Engineer: Which surface of the target does the binder cover?

Analyst: A stretch of strand and its neighbouring loops and helices on a bacterial benzoate transporter, possibly just one domain of it. All structures and binding outcomes here are computed, and none is measured.

Engineer: The target sequence is: MIVTRETVESFLFHEADLLDAMQVEDWLGLWAPECCYWVPCNDRDANGTDPGRQVSIIYDDRARLEDRVHRLMSSAAHSQRPRSRMRRVVGNIRFESREDEVHTRSNFVLAELRRGRQEVWSGVSQHRLLPAGDRFTIKAKTVLLTQSDMAIDNLTFLL

The starting minibinder, 74 residues long, is: MKVLLKFDGKVIFNVELGADELEGVKVYILAFNGNRYEVTVKRVGDSVILSAWNLPKKEPADEFLKRLSVEKLN

Predicted structure:
């Protein structure tokens, strides 16, 4: 495939659409068989630090990511959680090719309605994408949240 | 009230705890060493109470809890 701003943006916007719609099984389908989904507690720890030796909000290999998706699907089948609504905007997209990967950095702002209250989340997403045929797969995603704390009772959505 | 939540002495969150019931409690789901933990930071008057549970079974996480601490700012 040809890597352009258009193809990179199309992928990131498609991912955002899947996440907003809670199409988490389709979203899992974007990921490589060996992958890492990381949401550190502090964005200062994301640079050069071993994620495995620190506490993270999320630190999933493929198997744990599959478990997370399956838990979200199960919750949607048995609760009022499918009635939560989300809308996110992805922008300030930059990317570059590094070896056989495309590394992207983008900002997001996400509005989430939960239990009758609307919360705003924001941060930076960093993706390592593998071009394969006419599409990308996600080798790694790191989400650097703006907030220094999160109020959750289980993450009911994905970043 | 502002506190620093720490793991093994390293700050992981700046936590702002209000005086009322809704703003006086923060809950975090944290990943460490292949496990997931639910951590509650609760303000009680001028004190802060920490609790931690292993997920998904919600079993007490005493070993993980011992590595957490708070530092009040001021």
């Amino acid at each position: 495939m040809i890597v352009t701003r258009e193809t990179v943006e199309s992928f990131l916007f498609h991912e955002a659409d899947l996440l907003d719609a809670m199409q988490v099984e389709d979203w899992l389908g974007l990921w490589a068989p060996e992958c890492c989904y990381w949401v550190p507690c502090n964005d200062r720890d994301a640079n050069g630090t071993d994620p495995g030796r620190q506490v993270s909000i999320i630190y999933d290999d493929r198997a744990r990511l599959e478990d997370r998706v399956h838990r979200l699907m199960s919750s949607a089948a048995h609760s009022q959680r499918p009635r939560s609504r989300m809308r996110r905007v992805v922008g300030n997209i930059r990317f570059e090719s590094r070896e056989d990967e495309v590394h992207t950095r983008s900002n997001f702002v996400l509005a989430e309605l939960r239990r009758g209250r609307q919360e705003v989340w924001s941060g930076v997403s960093q993706h390592r994408l593998l071009p394969a045929g006419d599409r990308f797969t996600i080798k790694a995603k790191t989400v650097l949240l703006t907030q220094s704390d999160m109020a959750i009772d289980n993450l009911t959505f994905l970043l | 009230m502002k506190v620093l939540l720490k793991f093994d002495g390293k700050v992981i969150f700046n936590v702002e705890l209000g005086a009322d019931e809704l703003e006086g409690v923060k809950v975090y789901i944290l990943a460490f060493n292949g496990n997931r933990y639910e951590v509650t930071v609760k303000r009680v008057g001028d004190s802060v109470i920490l609790s931690a549970w292993n997920l998904p079974k919600k079993e007490p996480a005493d070993e993980f809890l011992k590595r957490l601490s708070v530092e009040k700012l001021n």

What happens with F7G and F13T together?

Analyst: Binder Phe7 rests on target Val55, and binder Phe13 on target Cys41, Ile57 and Ser148. Predicted binding is far weaker, with no reliable placement of the binder. Losing nonpolar contact is the likely cause, though the effects of the two edits can't be separated.

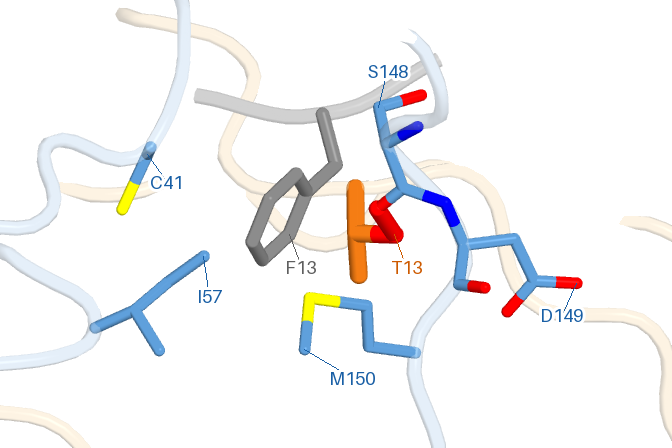
F13T beside target Cys41, Ile57 and Ser148, with the old side chain gray, the new one orange and target residues blue. In every panel, a dashed line is a polar contact in that particular model; only those that persist from model to model count as bonds in the text.

Engineer: And F7M alone?

Analyst: This replaces the ring against target Val55. Computed binding goes down, and the binder's position is uncertain. Methionine is also hydrophobic, so the ring's shape may matter.

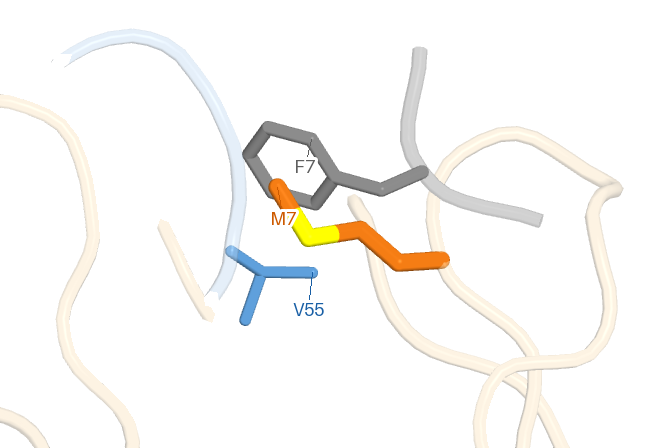
F7M beside target Val55.

Engineer: What about F32K?

Analyst: Binder Phe32 lies against target Gln54 and Val55. The edit is predicted to be very harmful, leaving no dependable bound structure. A flexible, charged lysine probably covers the valine poorly.

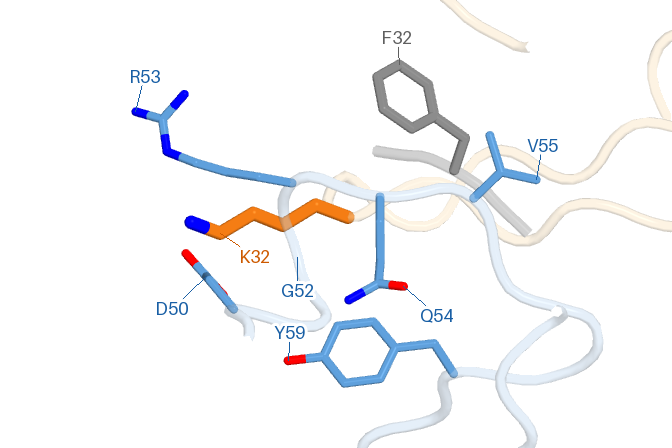
F32K overlaid on the earlier pose, near target Gln54 and Val55.

Engineer: How do E16D and A31S fare?

Analyst: Binder Glu16 grazes target Asp149, while binder Ala31 sits against target Ser56 and shares a backbone hydrogen bond with it. Predicted binding is about the same. Asp16 has no stable contact, Ser31 keeps both interactions, and binder Tyr28 gains contact with target Ala151. Presumably serine is small enough to leave the backbones paired.

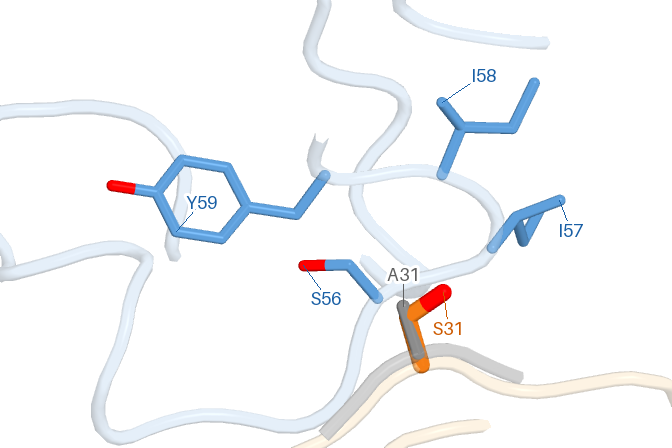
A31S beside target Ser56 through Tyr59.

Engineer: What do F7R and Y28I do?

Analyst: They replace the binder rings on target Val55 and on target Asp149 and Met150, respectively. The pair is predicted to weaken binding, and no clear pose emerges. Losing Phe7 could explain this, as with F7M, but Y28I may contribute.

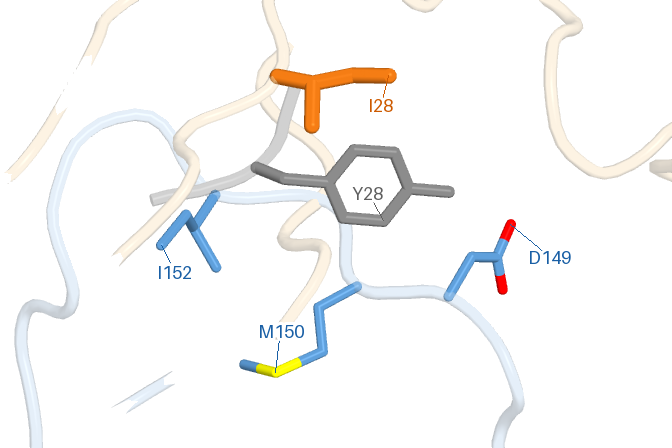
Y28I overlaid on the earlier pose, near target Asp149, Met150 and Ile152.

Engineer: And A31S by itself?

Analyst: Again this changes the alanine paired with target Ser56. It is predicted to be harmless. The backbone bond survives without the close packing, and binder Phe13 picks up target Met150. The backbone bond seems to matter more than that packing.

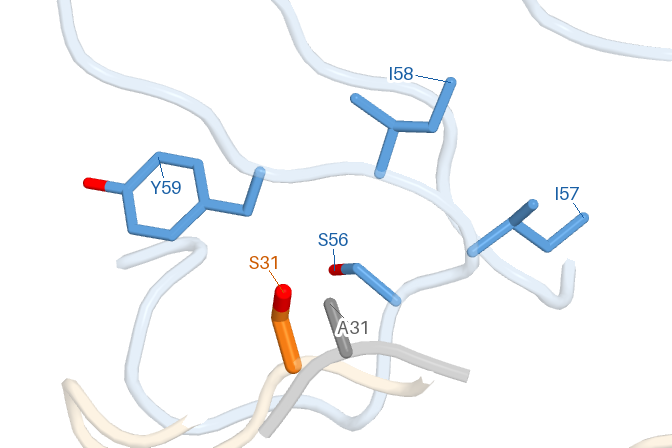
A31S near target Ser56, Ile57, Ile58 and Tyr59.

Engineer: What about K26E with E38R?

Analyst: Binder Lys26 brushes target Asp149, and binder Glu38 has no regular partner on the target. Computed binding goes down, with no trustworthy pose. Glu26 might repel that aspartate, but such sparse contacts don't settle the cause.

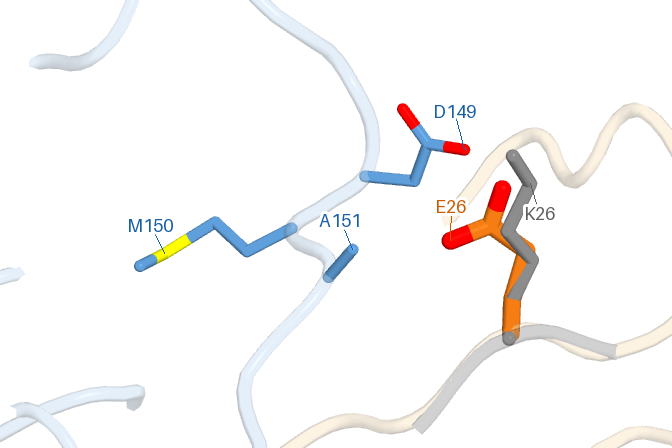
K26E overlaid on the earlier pose, near target Asp149, Met150 and Ala151.

Engineer: And K10N?

Analyst: Binder Lys10 forms a salt bridge with target Asp45. Predicted binding hardly changes. Asn10 makes no lasting contact, so the bridge apparently adds little, perhaps because water competes for both charges. The starting design remains the current lead.

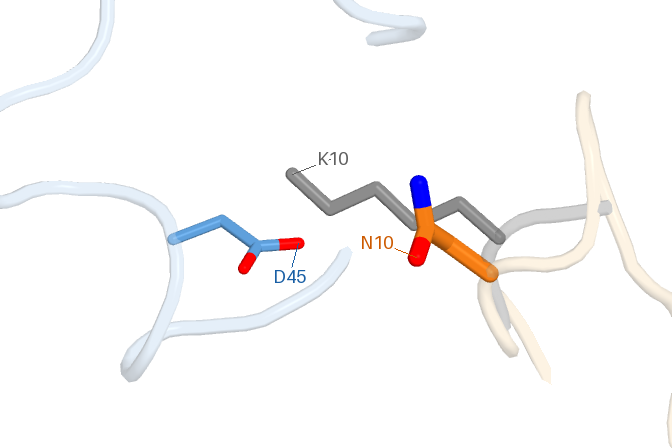
K10N beside target Asp45.

Engineer: What does R36Y do?

Analyst: Arg36, on the binder's fourth strand, sits near target Arg71, another positive charge. Predicted binding is far stronger. Tyr36 hydrogen-bonds to the target's Tyr59 backbone, Asp60 and Arg68, and leans on its Arg64. Binder Tyr28 also gains target Ala151. The gain probably combines relief from repulsion with a ring and hydroxyl that suit this polar patch. This becomes the current lead.

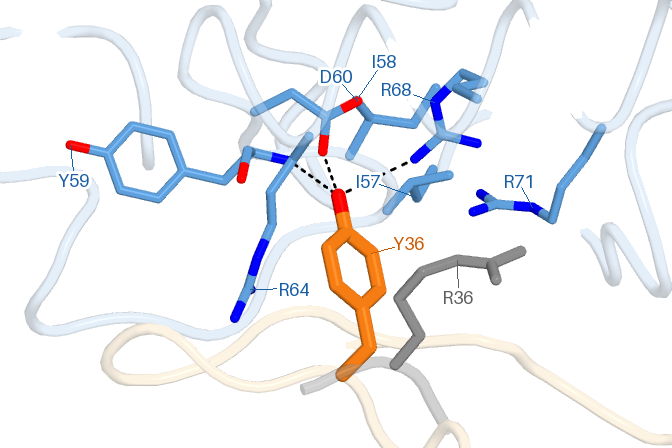
R36Y among target Tyr59, Asp60, Arg64, Arg68 and Arg71.

Engineer: How does I29E fare on that lead?

Analyst: Binder Ile29 lightly touches target Ser56, Ile57, Ile152 and Asp153. Computed binding stays about level. Glu29 forms a salt bridge with target Arg68, which may only repay the cost of shedding water. The edit isn't kept.

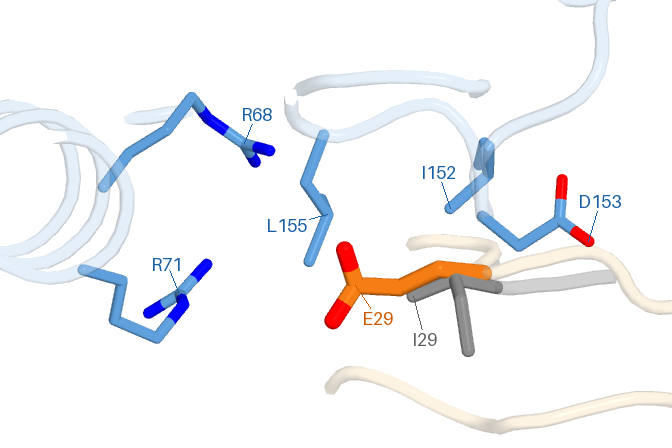
I29E near target Arg68, Arg71, Ile152 and Asp153.

Engineer: And P56D?

Analyst: Pro56, in a binder loop, has no consistent target contact. The edit is predicted to be helpful. Asp56 makes a salt bridge with target Arg64, although binder Phe13 loses contact with target Ser148 and Asp149. A negative charge likely suits this arginine-rich surface. P56D joins R36Y in the current lead.

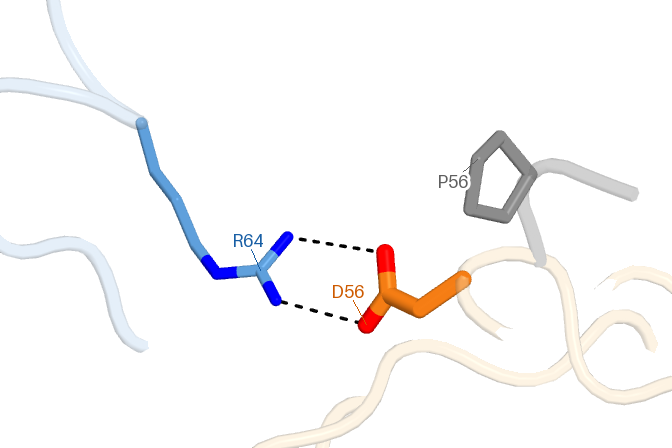
P56D beside target Arg64, with the old binder overlaid on the new pose.

Engineer: What about L30E?

Analyst: Leu30, on the binder's third strand, presses against target Val55. Computed binding goes down sharply, and the binder has no convincing placement. The edit probably forces a charge into the hydrophobic cluster around that valine.

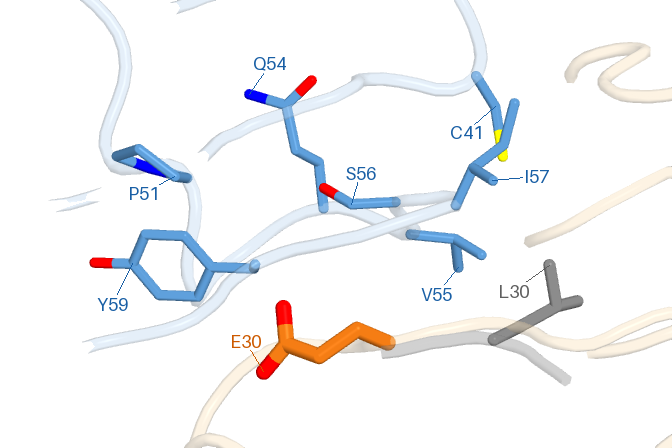
L30E overlaid on the earlier pose, near target Cys41, Val55 and Ile57.

Engineer: And K10M?

Analyst: In the current lead, Lys10 contacts target Asn42 and bridges to target Asp45. Predicted binding is essentially unchanged. Met10 only skims Asn42, and binder Asn14 gains contact with target Asp149. As with K10N, the bridge looks dispensable.

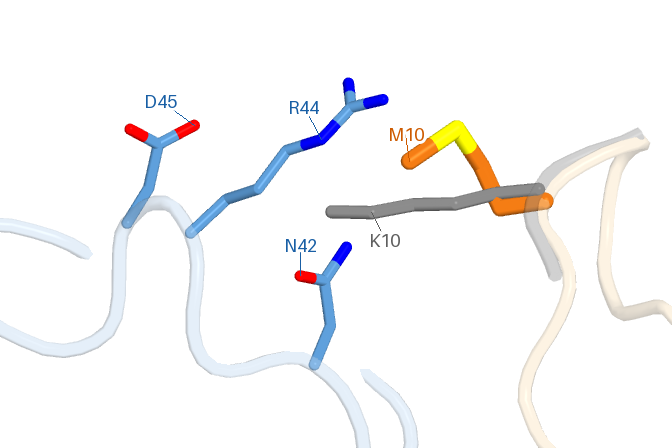
K10M near target Asn42, Arg44 and Asp45.

Engineer: What happens with V15A and A31L?

Analyst: Binder Val15 just reaches target Ala151, and binder Ala31 pairs with target Ser56. Together the edits are predicted to weaken binding greatly, with no settled pose. Since serine is tolerated at position 31, leucine may be too bulky for the backbone pairing, but V15A could also disturb the binder's fold.

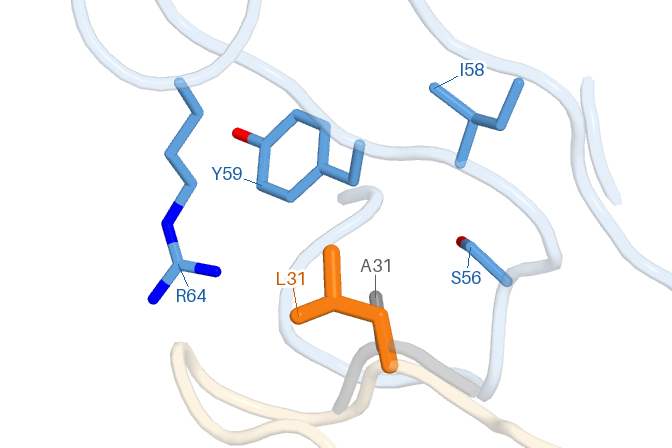
A31L near target Ser56, Ile58, Tyr59 and Arg64.

Engineer: And I29N?

Analyst: Binder Ile29 now grazes target Ser56 and Ile57. The edit is predicted to be harmless. Asn29 touches them just as lightly, suggesting that this position needn't be hydrophobic. The current lead still carries only R36Y and P56D.

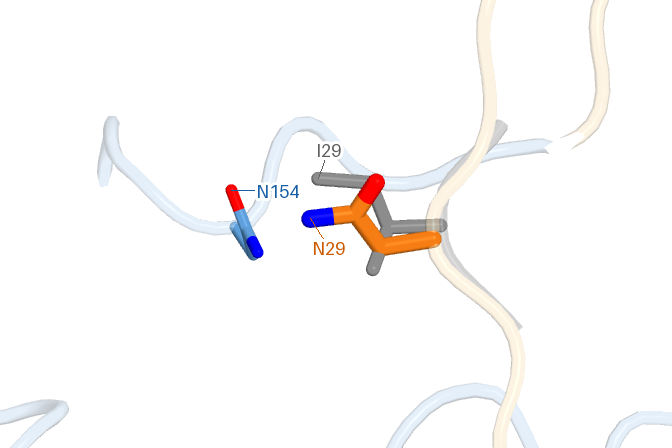
I29N beside target Asn154.

Engineer: What about F13L with I29E?

Analyst: Binder Phe13 lies against target Cys41, Ile57, Met150 and Ala151, while binder Ile29 brushes target Ser56 and Ile57. Computed binding goes up, and both edits are kept. Leu13 only grazes target Ser148, Glu29 forms a salt bridge with target Arg71, and binder Ile12 gains contact with target Val55. The smaller leucine may let the binder settle differently. Still, neither edit can take the credit: F13L never appears alone, and the neutral I29E step uses a lead without Asp56.

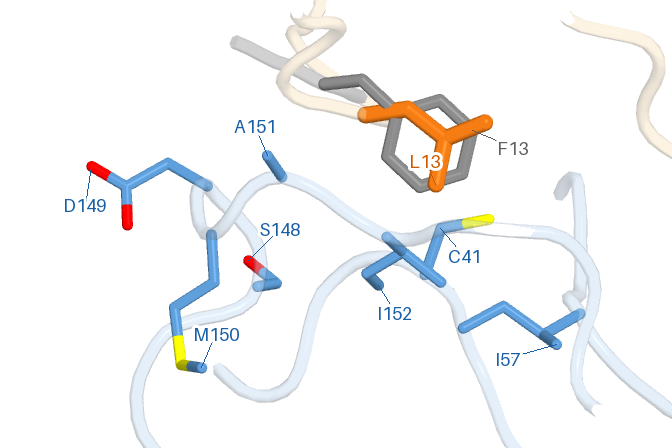
F13L near target Cys41, Ile57, Ser148, Met150 and Ala151.

Engineer: Which design is best overall?

Analyst: The one carrying F13L, I29E, R36Y and P56D. Its predicted binding is far stronger than the starting design's, and its interface is modelled with confidence.

Its sequence is: MKVLLKFDGKVILNVELGADELEGVKVYELAFNGNYYEVTVKRVGDSVILSAWNLDKKEPADEFLKRLSVEKLN

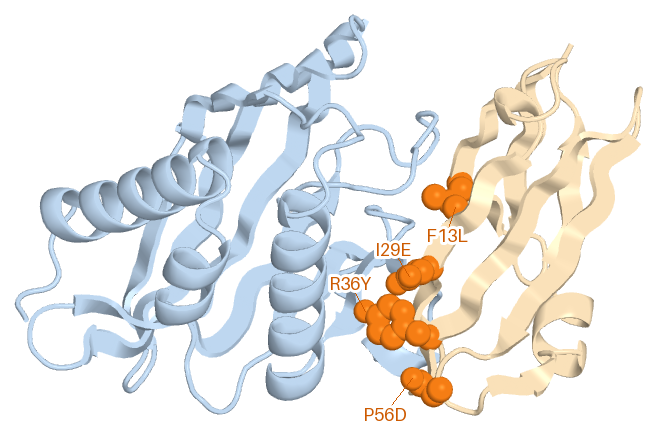
The whole final complex, with the target pale blue, the binder pale orange and side chains that differ from the start as orange spheres.

Engineer: So what does this target want from a binder?

Analyst: The predictions favor a hydrophobic cluster around target Val55, supplied by binder Phe7, Ile12, Leu30, Phe32 and Phe64. They favor a small residue, alanine or serine, at binder position 31, where the backbone pairs with target Ser56. Facing target Arg64, Arg68 and Arg71, they favor tyrosine at binder position 36, aspartate at 56 and, in combination with Leu13, glutamate at 29. Binder position 10 is tolerant, so a salt bridge isn't automatically valuable.

They argue against putting charges into the hydrophobic cluster, removing the ring of binder Phe7 or placing a positive side chain at binder position 36. Less certainly, they also argue against bulk at binder position 31.